Scientist: The target is an AlpA family transcriptional regulator from Gammaproteobacteria: MRELRDDSLIDMKFMIEDAGYTAKYFYSQINAGKLPKPIKLGRTSRWMYADYQNWKRSFLSPLKNAS

The starting binder is a nanobody, numbered sequentially along its chain: QVQLQESGGGLVQPGGSLRLSCAASGFISSRSWMNWVRQAPGEGREWVSSIRWGTGSTYYADSVKGRFTIARDNVKNTLYLLMDSLKSDDTAVYYCARLAFGGGDGPGPDISWGQGTQVTVSS

Here is the predicted structure of the unmutated complex.
């Protein structure tokens, strides 16, 4: 099992277990534009690990200051 | 309701070290993210480091990796930031922040901020 990197793909179960929110909650975040839409791999949905980590950090800095 | 109070800031020469503390009043759940965020004059807030309260897993911004160490003491309910090899670019107000995920269908995360402690790195 390899270590998670910024470009590692995670699934909804990973996010539910990590943050404790339901799939319904995460899809509301996607619909609101706060979490990026999933990457579709056939019938499955995946997110980049970096995008999920940035979602968590966004609550600390509501406007991203990329510089 | 969690209240956070930072301390340990001050004036230091480049290459110096400081230890910041953040005393928390109230319960910090195991799923809480405890964070250091800094703001230099005229700039937005910059995330510095985080620790997952229950597991102790640590995370660092690239700008501070290898120089800063985040730690926590569950018994004293206190978050620390050990800063080594300080540079002028590290000059900022450092804030302690608790990010607590409510879970379920919501509500969204609850965030608590401290008042900040000034760190000044000047030759």
């Amino acid at each position: 099992m390899r270590e998670l990197r910024d470009d590692s793909l995670i699934d909804m179960k990973f996010m539910i277990e990590d943050a404790g929110y339901t799939a319904k909650y995460f899809y509301s975040q996607i619909n609101a534009g706060k979490l990026p839409k999933p990457i579709k791999l056939g019938r499955t949905s995946r997110w980049m690990y970096a995008d999920y980590q940035n979602w968590k950090r966004s609550f600390l800095s509501p406007l991203k200051n990329a510089s | 309701q969690v209240q956070l109070q930072e301390s340990g800031g001050g004036l230091v020469q480049p290459g110096g070290s400081l230890r910041l503390s953040c005393a928390a009043s109230g319960f910090i759940s195991s799923r809480s993210w405890m964070n250091w965020v800094r703001q230099a004059p005229g700039e937005g807030r910059e995330w510095v480091s985080s620790i997952r309260w229950g597991t102790g897993s640590t995370y660092y911004a690239d700008s501070v990796k290898g120089r800063f160490t985040i730690a926590r003491d569950n018994v004293k309910n206190t978050l620390y930031l050990l800063m080594d090899s300080l540079k002028s670019d590290d000059t900022a107000v450092y804030y302690c922040a608790r990010l607590a995920f409510g879970g379920g269908d919501g509500p969204g995360p609850d965030i608590s901020w401290g008042q900040g402690t000034q760190v000044t790195v000047s030759s």

Where does it sit?

Colleague: Its CDR3 loop lies along target residues Ala19 to Thr22 and reaches the helix carrying Lys56, Phe59 and Leu60, which CDR1 and the framework also meet. CDR2 faces target Asp18. All structures and binding changes here are computed, not measured.

Scientist: Binder Tyr59, in CDR2, grazes target Tyr49. Is Y59L bad news for binding?

Colleague: No, the prediction is neutral, and the swap is not kept. Leucine only brushes target Tyr49 and Gln53, so one marginal contact probably replaces another.

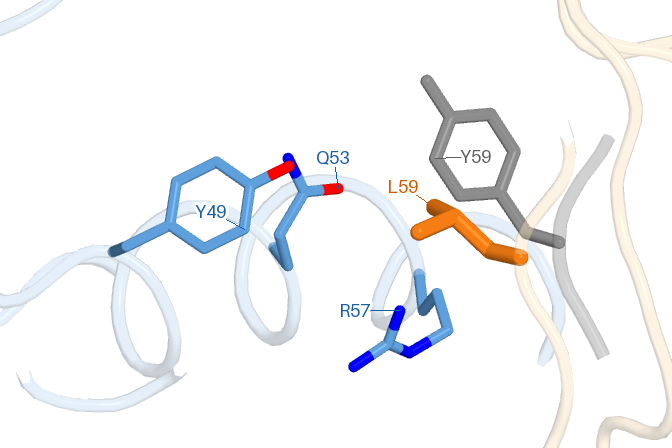
Y59L beside target Tyr49, Gln53 and Arg57, with the old side chain gray, the new one orange and target residues blue. Each close-up shows one of several predicted models, with close polar atoms joined by dashes; the discussion ignores those that don't recur across predictions.

Scientist: In CDR3, Asp105 hydrogen-bonds to target Thr22, and Gly108 skims target Tyr21 and Tyr25. Would binding be better or worse after D105Y/G108F?

Colleague: Worse, by prediction. The binder finds no reliable placement, so there are no contacts to explain the decline.

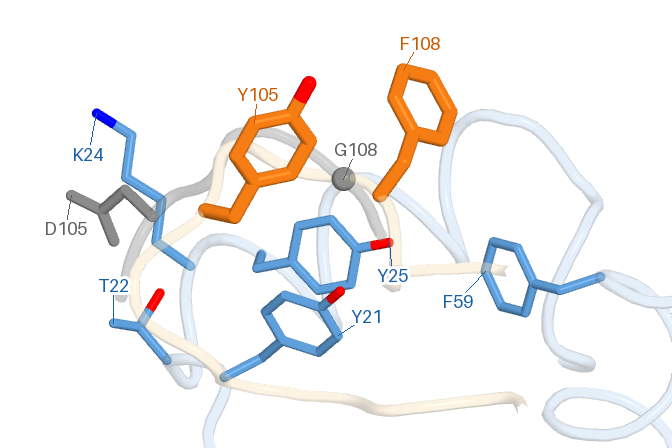
D105Y/G108F with target Tyr21, Thr22, Lys24, Tyr25 and Phe59.

Scientist: Arg31 in CDR1 brushes target Asp18 and Ala19, while Phe101 in CDR3 rests against target Ala19, Tyr21 and Lys56. Does R31Y/F101L tend to improve or spoil binding?

Colleague: It is predicted to do neither, so we stay with the start. Tyrosine lies against target Asp18, Ala19 and Gly20, and leucine keeps the phenylalanine's partners. A gain from one swap could be hiding a loss from the other.

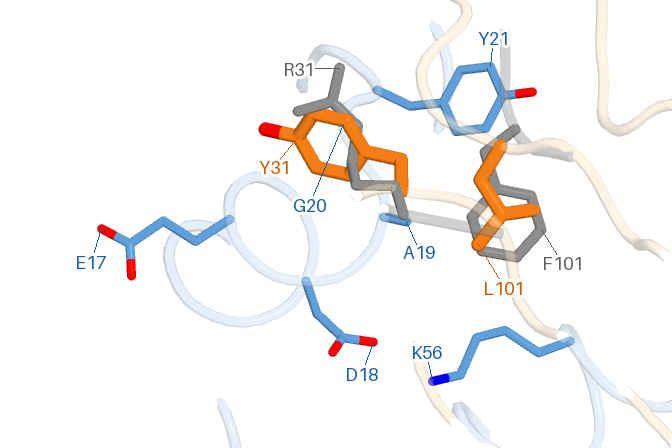
R31Y/F101L with target Glu17 through Tyr21 and Lys56.

Scientist: Binder Gly103 lightly touches target Gly20 and Tyr21, as binder Gly106 does Tyr21 and Tyr25. Does G103F/G106Y hurt?

Colleague: Yes, predicted binding suffers. Neither ring finds a lasting partner, and binder Gly104 loses a hydrogen bond to target Thr22. The added bulk may distort CDR3.

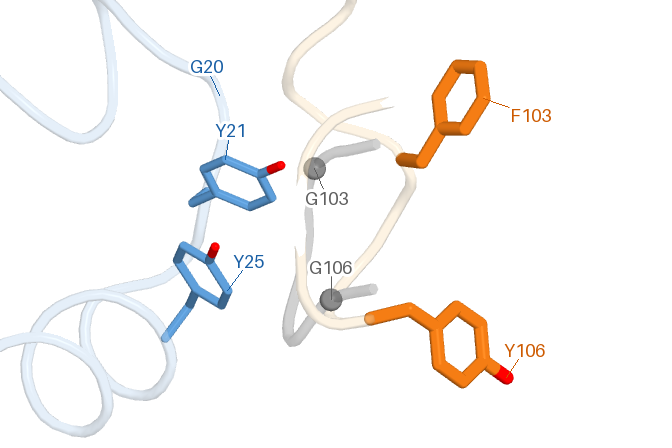
G103F/G106Y near target Gly20, Tyr21 and Tyr25.

Scientist: F101P/D105Y replaces the ring against target Ala19, Tyr21 and Lys56, and the aspartate bonded to Thr22. Better or worse?

Colleague: Worse in the model, with no dependable binding arrangement. Proline restricts the backbone and covers less surface, which may matter, but this design cannot separate the swaps.

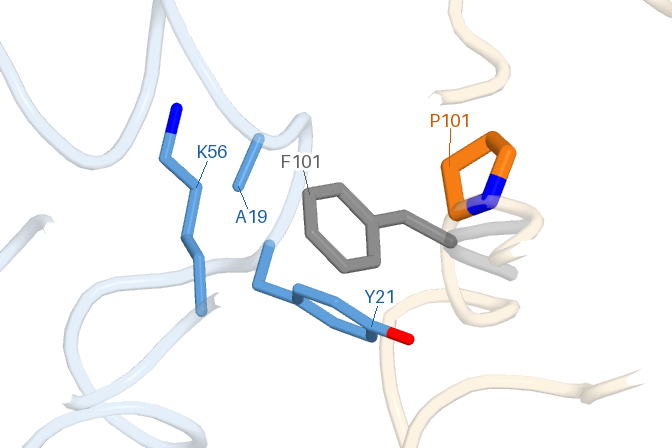
F101P laid onto the earlier design's pose, with target Ala19, Tyr21 and Lys56.

Scientist: Ser57 in CDR2 has no stable contact, and Leu99 in CDR3 leans on target Phe59. Does S57T/L99I improve binding or spoil it?

Colleague: It improves predicted binding, and this becomes the best design so far. Isoleucine touches both target Phe59 and Leu60, while binder Phe101 gains target Trp55 and Phe59. Threonine still has no steady partner, so a snugger hydrophobic fit is plausible, though neither swap is tested alone.

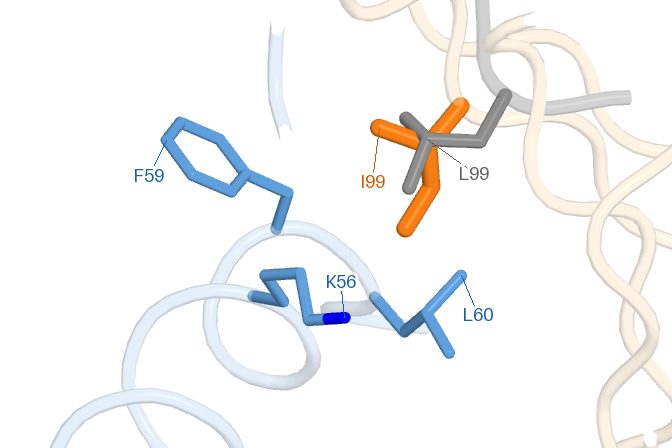
L99I beside target Lys56, Phe59 and Leu60.

Scientist: From there, I99F/G103W replaces that isoleucine on target Phe59 and Leu60, and the glycine skimming Gly20 and Tyr21. Is that bad news?

Colleague: Yes, computed binding drops. The new phenylalanine keeps both partners and tryptophan meets target Gly20, but binder Arg31 loses Gly20 and binder Phe101 loses Phe59. The larger rings seem to displace their neighbours.

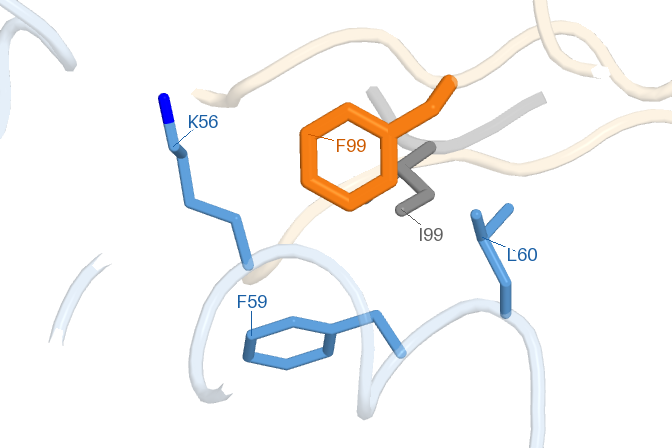
I99F beside target Lys56, Phe59 and Leu60.

Scientist: Binder Arg31 now rests on target Ala19 and Gly20, and binder Phe101 on Ala19, Tyr21, Trp55, Lys56 and Phe59. Would R31K/F101L bind better or worse?

Colleague: Worse, the prediction says. Lysine bonds to the backbone of target Glu17, but leucine retains only Ala19 and Tyr21. Losing the helix may be the cost, since in the earlier, neutral pairing leucine still reaches target Lys56.

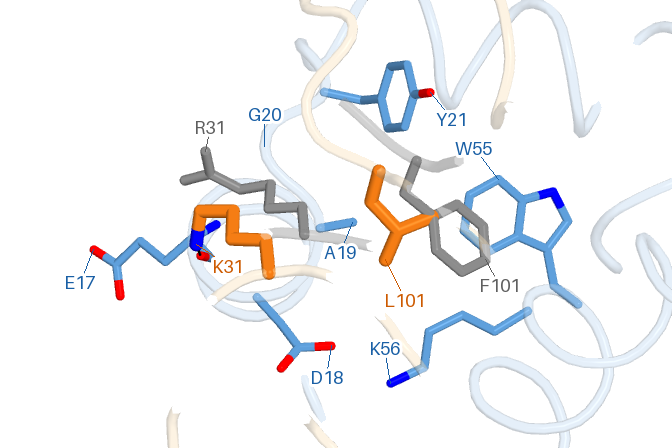
R31K/F101L with target Glu17 through Tyr21, Trp55 and Lys56.

Scientist: Binder Gly106 and Gly108 both just graze target Tyr21 and Tyr25. Does G106P/G108N help or harm?

Colleague: It harms predicted binding badly. Neither replacement adds a contact, and binder Gly104 loses its backbone pairing with target Gly20 and Thr22. Glycine allows turns that other residues resist, and the loop probably needs that freedom at one or both positions.

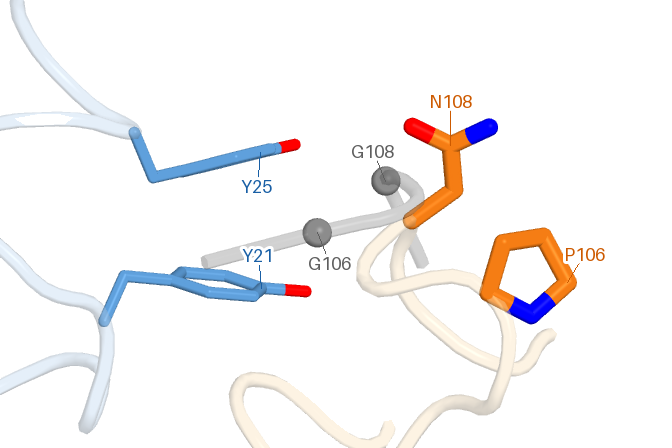
G106P/G108N near target Tyr21 and Tyr25.

Scientist: Arg52 in CDR2 forms a salt bridge with target Asp18 and hydrogen-bonds to its backbone. Is R52K bad for binding?

Colleague: No, predicted binding rises, and R52K joins the best design so far. Lysine keeps both interactions, and binder Tyr59 settles against target Gln53. The smaller charged group may fit more easily, but the contacts hardly explain the gain.

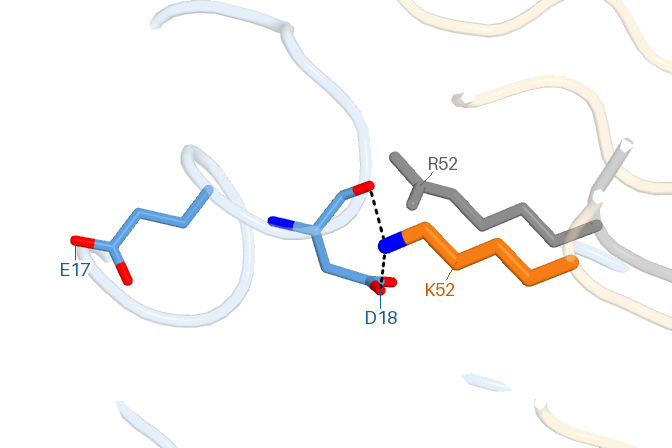
R52K beside target Glu17 and Asp18.

Scientist: The backbone of binder Pro107 bonds to target Tyr21, and binder Pro109 sits on target Phe59. Better or worse after P107L/P109I?

Colleague: Far worse, as modelled, with no trustworthy placement on the target. One or both prolines likely hold CDR3 in shape.

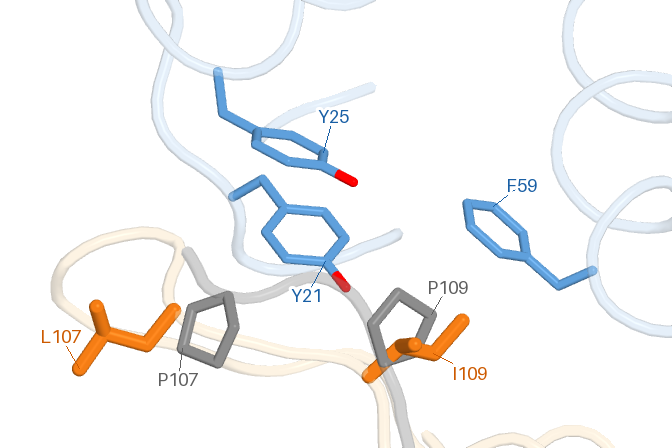
P107L/P109I with target Tyr21, Tyr25 and Phe59.

Scientist: Binder Asp105 both touches and hydrogen-bonds to target Thr22. Does D105Y alone improve or spoil things?

Colleague: It is expected to spoil binding. Tyrosine still touches Thr22 but loses the bond, and binder Pro107 loses its bond to target Tyr21. A short hydrogen-bond acceptor seems to suit this spot.

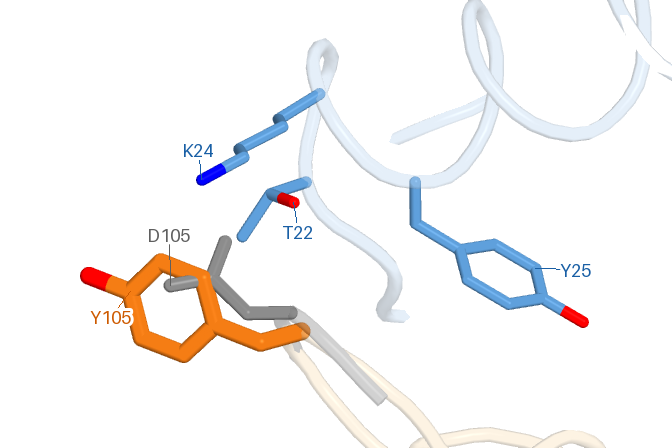
D105Y beside target Thr22, Lys24 and Tyr25.

Scientist: Binder Gly102 pairs backbone to backbone with target Ala19. Is G102V/D105M, which also replaces the aspartate on Thr22, bad news?

Colleague: Yes, modelled binding weakens. The valine backbone bonds to target Tyr21 instead, and methionine lies against target Thr22 and Lys24 without a hydrogen bond. That fits a preference for aspartate, though valine may contribute.

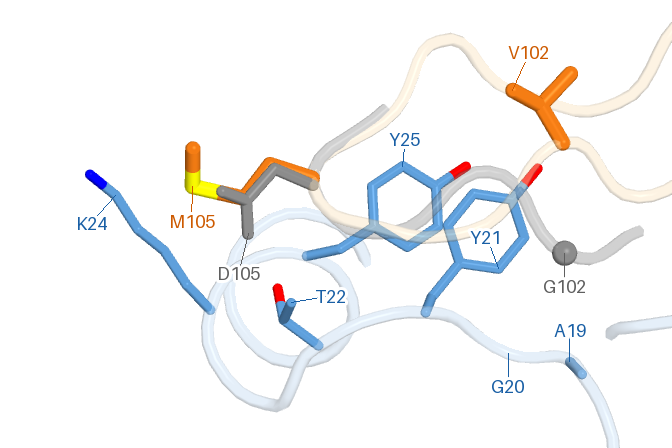
G102V/D105M with target Ala19 through Thr22, Lys24 and Tyr25.

Scientist: Binder Phe101 spans from target Ala19 and Tyr21 to Trp55, Lys56 and Phe59. Would F101Q bind better or worse?

Colleague: Much worse, by prediction, and no convincing complex emerges. A polar amide is probably a poor match for this largely nonpolar pocket.

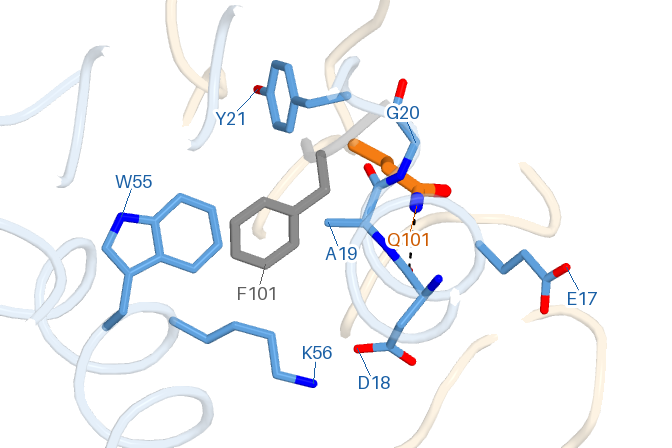
F101Q with target Glu17 through Tyr21, Trp55 and Lys56.

Scientist: And in that same pocket, does F101V improve or spoil binding?

Colleague: It spoils predicted binding severely. Valine reaches only target Tyr21, which suggests that the side chain needs length as well as hydrophobicity.

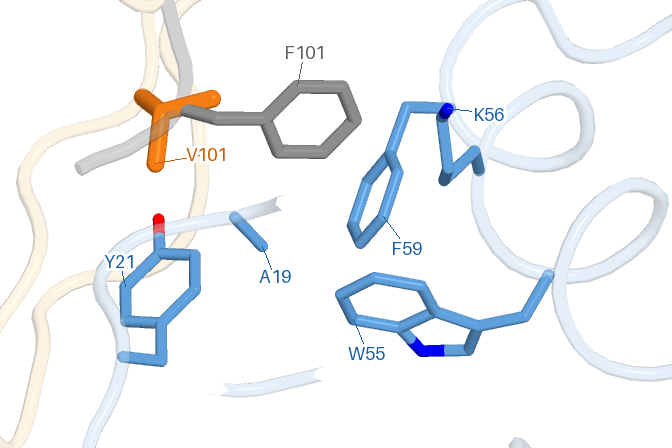
F101V with target Ala19, Tyr21, Trp55, Lys56 and Phe59.

Scientist: Trp33 in CDR1 lies against target Lys56 and Arg57, and binder Gly102 has its backbone bond to target Ala19. Does W33D/G102W hurt?

Colleague: No, computed binding rises, and both swaps are kept. Aspartate forms a salt bridge with target Lys56, while the new tryptophan's backbone bonds to target Tyr21. The acid may also ease repulsion between Lys56 and binder Lys52, now close together. Charge pairing is a reasonable explanation, but neither swap is isolated.

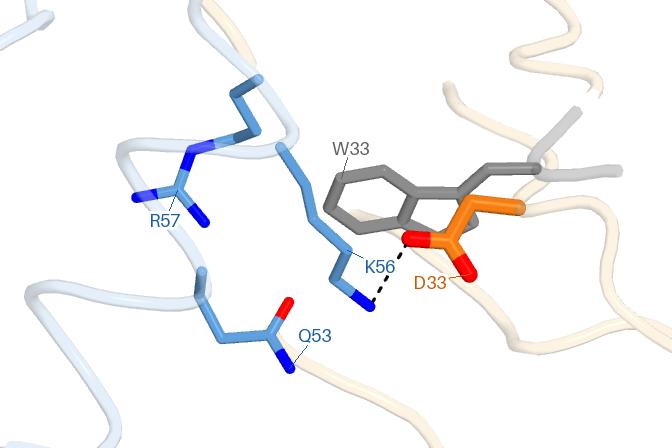
W33D beside target Gln53, Lys56 and Arg57.

Scientist: Which design is best overall?

Colleague: The one carrying W33D/R52K/S57T/L99I/G102W, which has a confidently modelled interface and is predicted to bind far better than the start: QVQLQESGGGLVQPGGSLRLSCAASGFISSRSDMNWVRQAPGEGREWVSSIKWGTGTTYYADSVKGRFTIARDNVKNTLYLLMDSLKSDDTAVYYCARIAFWGGDGPGPDISWGQGTQVTVSS

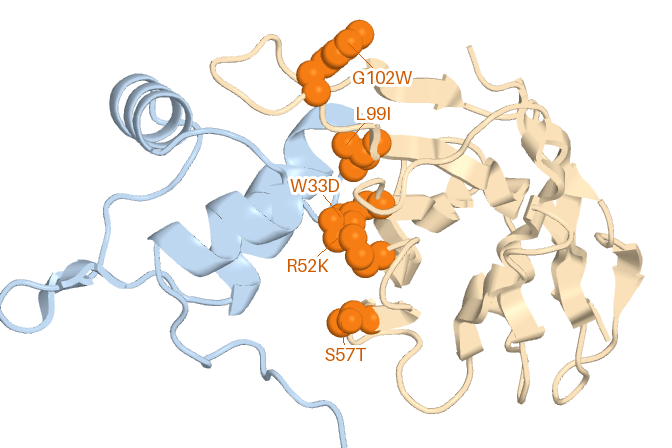
The whole final complex, with the target pale blue, the binder pale orange and side chains that differ from the start as orange spheres.

Scientist: So what does this target want from a binder?

Colleague: The predictions favor a hydrophobic centre, with binder Phe101 reaching between target Ala19, Tyr21 and Lys56, and binder Ile99, Pro109, Ile111 and Trp113 covering target Phe59 and Leu60. Beside it they favor complementary charges: binder Lys52 for target Asp18 and, less certainly, binder Asp33 for target Lys56.

They also favor a CDR3 shaped so that its Gly104, Asp105 and Pro107 can hydrogen-bond along target Gly20 to Thr22. They argue against short or polar side chains at binder position 101, hydrophobic ones at 105, and replacing the glycines and prolines from 103 to 109, although those last swaps appear only in pairs.